Designing a nanobody against chloramphenicol acetyltransferase

The target is chloramphenicol acetyltransferase from an Acidobacteriota bacterium. Its site combines a helical surface with neighbouring strands and loops.

Target sequence: MLTLSLARSLPPAPMCGKMQVMAYQRINLDTWPRRPHFDLFDKMAHPWLDICCSVDATSAWAICRTPNGPSFSAASLFLAIGAVNSVEQLRMRIRDNEVIVHDKVHVGSTILRDDETFGFGFITASEDFQVFAAAYAVEFDRIRIQKAELVDRDNDDVIHFSVVPWLSFTGIGHPRDRNSLYSVPKIVIGKCHLQESRWKIPVALSAHHGLVDGLHAARFFDHLQQRLDQAATLLAS

Starting nanobody: QVQLQESGGGLVQAGGSLRLSCAASGSDFDLLFLTWYRQAPGKQREWVATMVDDTLKLYASSVEGRFTLSRDNAKNTVYLQMNSLKPEDTAVYYCNLPTEDDDYWGQGTQVTVSS

Numbering runs sequentially along each chain, not by an antibody scheme. The target's helical surface includes Thr58, Ser59, Trp61, Ala62, Ile63, Arg65 and Ala232, with Thr66 and Pro67 in an adjoining loop. Beside it lies the stretch from Lys191 to Trp199. All structures and binding changes here are computed, not measured.

Round 1. The swap is leucine 58 to alanine in the binder's CDR2, where the leucine rests against the target's Ala62, Ile63 and Thr66. Predicted binding after the swap is much weaker, so the starting design remains the running best. The variant has no reliable pose. A methyl group is probably too short to cover this largely nonpolar patch.

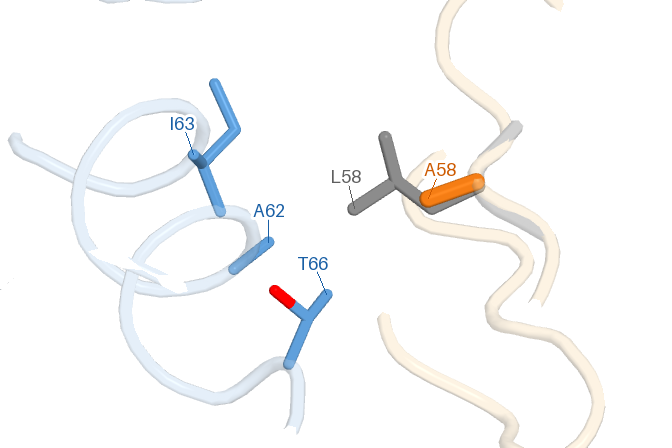
Leucine 58 to alanine, laid onto the earlier pose, with the old side chain gray, the new one orange, and target Ala62, Ile63 and Thr66 blue. The close-ups each come from a single predicted structure, whose polar contacts are dashed; the text goes by what most predictions agree on, which may be fewer bonds.

Round 2. Also in CDR2, we change leucine 56 to threonine. The leucine contacts the target's Ser59 and Ala232. Under this swap, modelled binding is worse, and we keep leucine. The model cannot place the variant with confidence, perhaps because the shorter, more polar threonine offers less surface for packing.

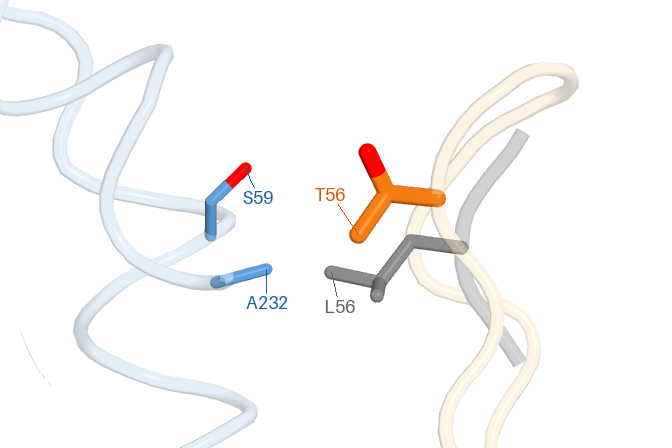
Leucine 56 to threonine, beside target Ser59 and Ala232.

Round 3. The swap is aspartate 30 to arginine in CDR1, where the aspartate lies against the target's Ser197. The binder with arginine is predicted to bind more avidly and becomes the running best. Arg30 only grazes Ser197, so direct contacts do not explain the gain.

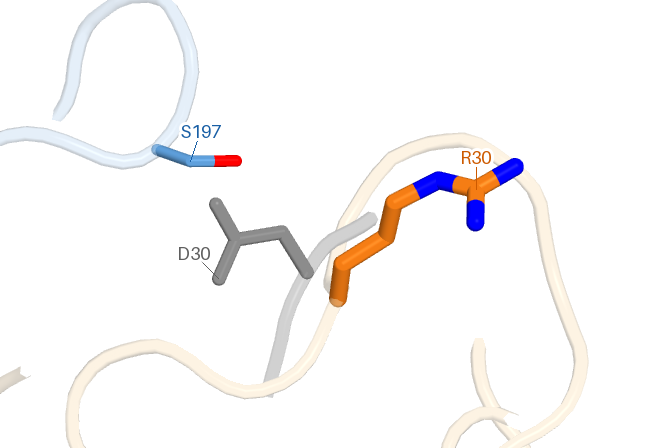
Aspartate 30 to arginine, beside target Ser197.

Round 4. In the running best, CDR2's Asp53 forms a salt bridge with the target's Arg198. We change aspartate 53 to glutamate. This variant may well bind about as tightly, by the prediction, and aspartate stays. Glutamate keeps the bridge, which suggests that either acid can reach the arginine. Elsewhere, binder Phe33 loses target Thr58, and binder Val52 and Leu58 lose target Ala62, at no clear net cost.

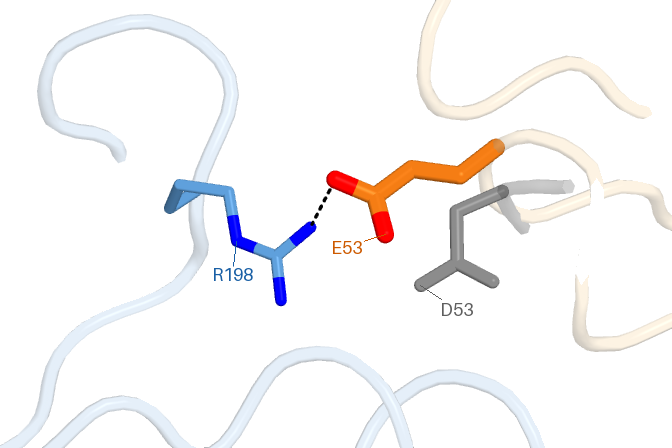
Aspartate 53 to glutamate, beside target Arg198.

Round 5. Now we change aspartate 53 to serine, again replacing the partner of target Arg198. In the model, the swap appears to compromise binding severely, and it is dropped. No dependable pose emerges. Serine is short and uncharged, so rounds 4 and 5 together suggest that negative charge matters here more than exact length.

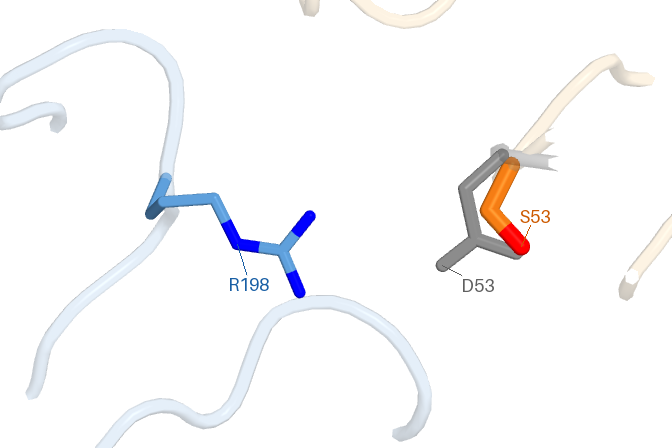
Aspartate 53 to serine, beside target Arg198.

Round 6. The swap is leucine 56 to aspartate. In the running best, this leucine touches the target's Ser59, Ile63 and Ala232. Computed binding afterwards is much weaker, and leucine stays. The variant's placement is uncertain. Burying a carboxylate costs it its surrounding water, and these target residues offer no positive charge in return, a likely source of the penalty.

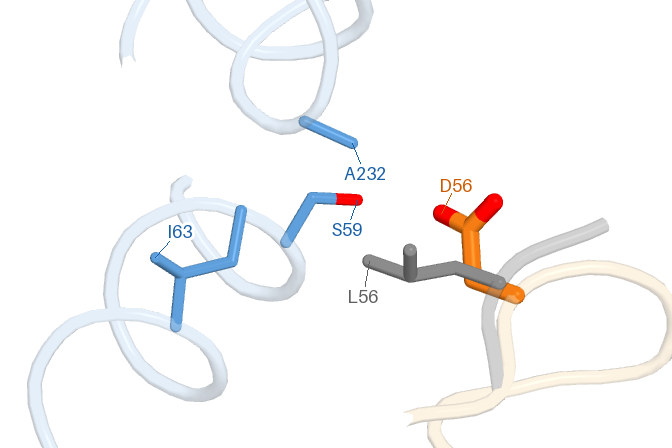
Leucine 56 to aspartate, laid onto the earlier pose, with target Ser59, Ile63 and Ala232.

Round 7. We change leucine 58 to glutamine, where the leucine still covers target Ala62, Ile63 and Thr66. Under this swap, predicted binding is far worse, and the running best stands. The model settles on no trustworthy arrangement. Glutamine has roughly leucine's bulk but a polar tip, so with round 1 it suggests a need for both size and hydrophobicity.

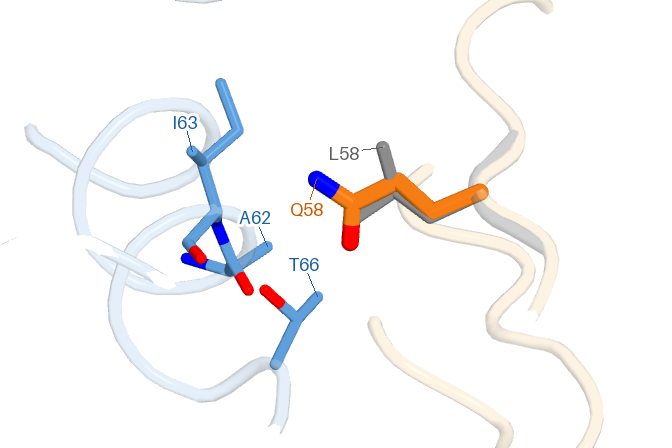
Leucine 58 to glutamine, laid onto the earlier pose, with target Ala62, Ile63 and Thr66.

Round 8. The swap is threonine 99 to isoleucine in CDR3, where the threonine just brushes the target's Leu194 and Trp199. The binder with isoleucine is expected to bind far less avidly, so it is set aside. It has no reliable pose, and such light contacts hardly explain the loss. The bulkier side chain may crowd the site or disturb the loop.

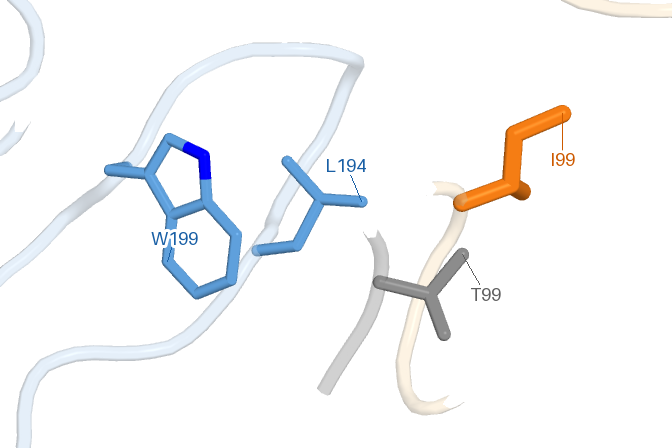
Threonine 99 to isoleucine, beside target Leu194 and Trp199.

Round 9. In CDR1 we change phenylalanine 29 to serine. The ring makes only glancing contact with target Leu194. This variant is predicted to bind far more tightly and becomes the running best. Ser29 has no consistent target contact. However, binder Val52 shifts from target Ala62 to Thr58, and binder Asp103 regains a salt bridge with target Arg65 that the starting design had. The benefit is probably indirect, with removal of the ring letting the binder seat differently.

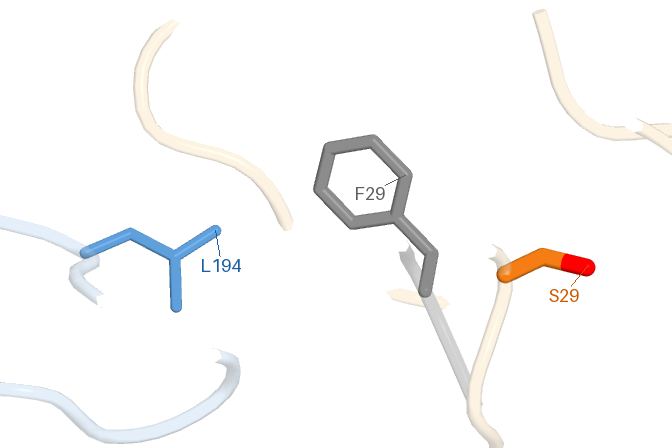
Phenylalanine 29 to serine, beside target Leu194.

Round 10. The swap is phenylalanine 33 to alanine, also in CDR1. This ring spans the target's Thr58, Trp61, Ala62 and Trp199. The swap appears to compromise computed binding, and phenylalanine stays. Ala33 reaches only Trp61. Binder Leu32 picks up target Thr58 and Arg198, while binder Val52 loses Thr58. In this design, the rearrangement apparently fails to make up for the ring.

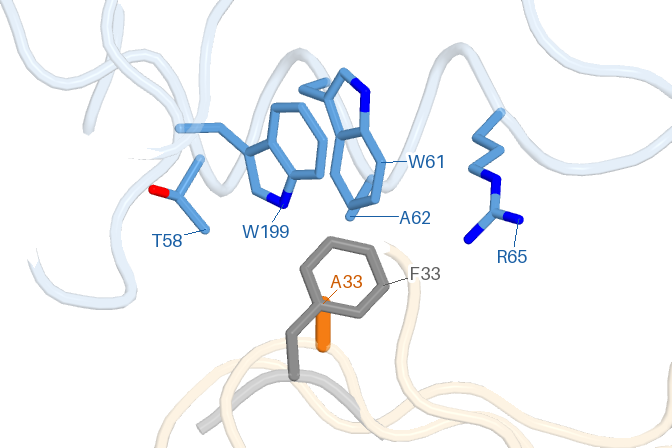
Phenylalanine 33 to alanine, with target Thr58, Trp61, Ala62, Arg65 and Trp199.

Round 11. We change leucine 56 to serine, where the leucine now sits against target Ser59. Modelled binding after the swap is much weaker, and we discard it. The pose is again uncertain. Threonine, aspartate and serine are all smaller and more polar than leucine, so hydrophobic bulk seems important here, though these swaps cannot separate size from polarity.

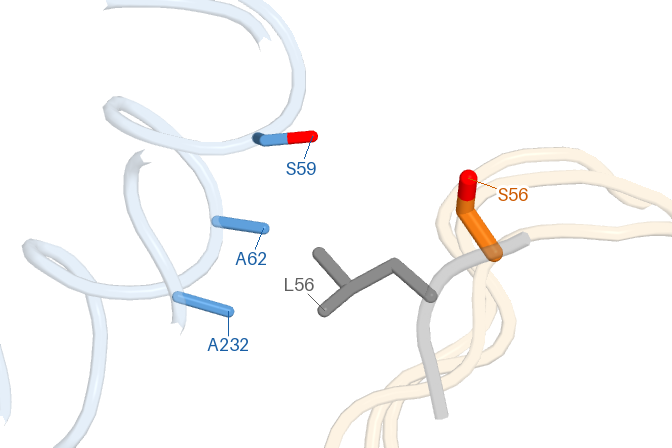
Leucine 56 to serine, with target Ser59, Ala62 and Ala232.

Round 12. The swap is leucine 32 to threonine in CDR1, where the leucine contacts target Ser197. Under this swap, predicted binding is better, and the variant becomes the running best. Thr32 lies against both Ser197 and Arg198, while binder Phe33 trades target Thr58 for Arg65. A compact, polar side chain plausibly suits this polar part of the target.

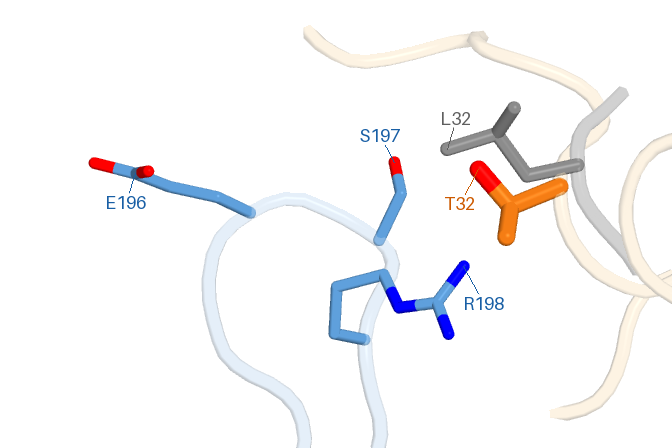
Leucine 32 to threonine, with target Glu196, Ser197 and Arg198.

Round 13. We change threonine 99 to glycine, where the threonine lightly touches target Leu194 and Trp199. The binder with glycine should, by the model, bind about as avidly, and threonine stays. Gly99 skims only Trp199, while binder Pro98 gains Trp199 and binder Phe33 regains target Thr58. With round 8, this suggests that the position tolerates losing its side chain better than gaining bulk.

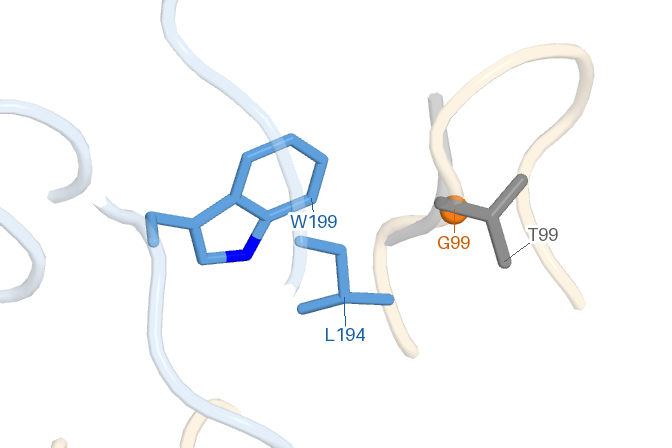
Threonine 99 to glycine, beside target Leu194 and Trp199.

Round 14. We change phenylalanine 33 to alanine, this time alongside Thr32. The ring now contacts target Ala62, Arg65 and Trp199. This variant may well bind about as tightly in the prediction, and the running best is unchanged. Ala33 touches Trp61, binder Thr32 gains a hydrogen bond to the backbone of target Ser197, and binder Val52 and Leu58 gain target Ala62. These contacts may offset the missing ring. Leucine at 32 has no hydroxyl to offer, which could explain the difference from round 10.

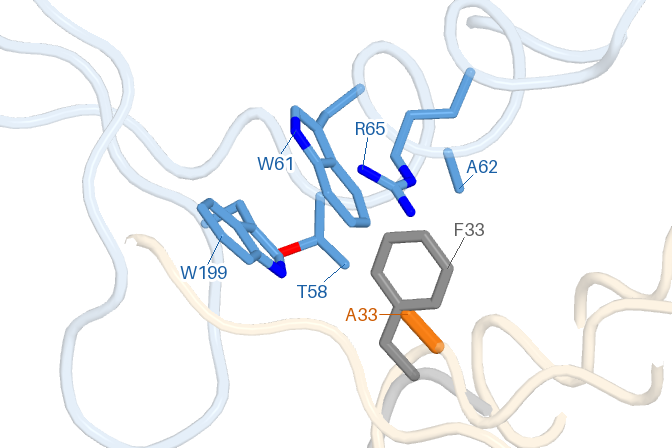
Phenylalanine 33 to alanine in the Thr32 design, with target Thr58, Trp61, Ala62, Arg65 and Trp199.

The best design overall comes from round 12 and carries Ser29, Arg30 and Thr32. It is predicted to bind far better than the start, with a confidently modelled interface.

Final nanobody: QVQLQESGGGLVQAGGSLRLSCAASGSDSRLTFLTWYRQAPGKQREWVATMVDDTLKLYASSVEGRFTLSRDNAKNTVYLQMNSLKPEDTAVYYCNLPTEDDDYWGQGTQVTVSS

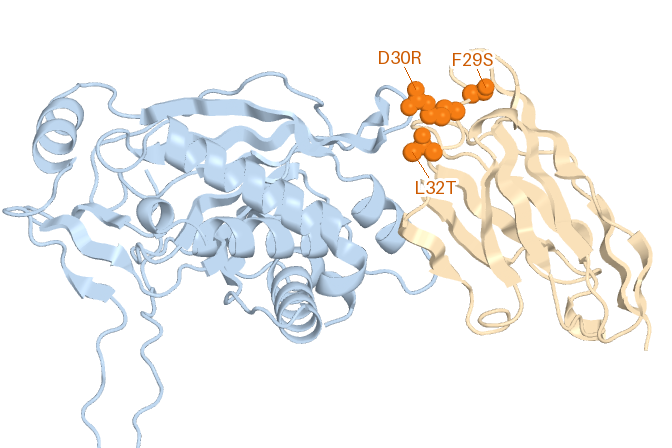
The final complex, with the target pale blue, the binder pale orange and the changed side chains as orange spheres.

Against this target, the predictions favor hydrophobic bulk at binder positions 56 and 58, where leucines meet target Ser59 and Ile63, and an acid at 53 facing target Arg198. In CDR1 they favor serine over phenylalanine at 29, arginine over aspartate at 30, and a compact threonine at 32 against target Ser197 and Arg198. Binder Phe33 covers target Ala62, Arg65 and Trp199, but seems replaceable by alanine once Thr32 is present.

The rest of the modelled interface is untested by swaps. Binder Trp47 rests on target Thr66 and Pro67, and Val52 on Thr58. Binder Pro98 packs against target Arg65, which also forms a salt bridge with Asp103. Binder Glu100 lies along target His193, Leu194 and Trp199 and hydrogen-bonds to the Leu194 backbone.

The predictions argue against small or polar residues at binder positions 56 and 58, against losing the charge at 53, and against isoleucine's added bulk at 99.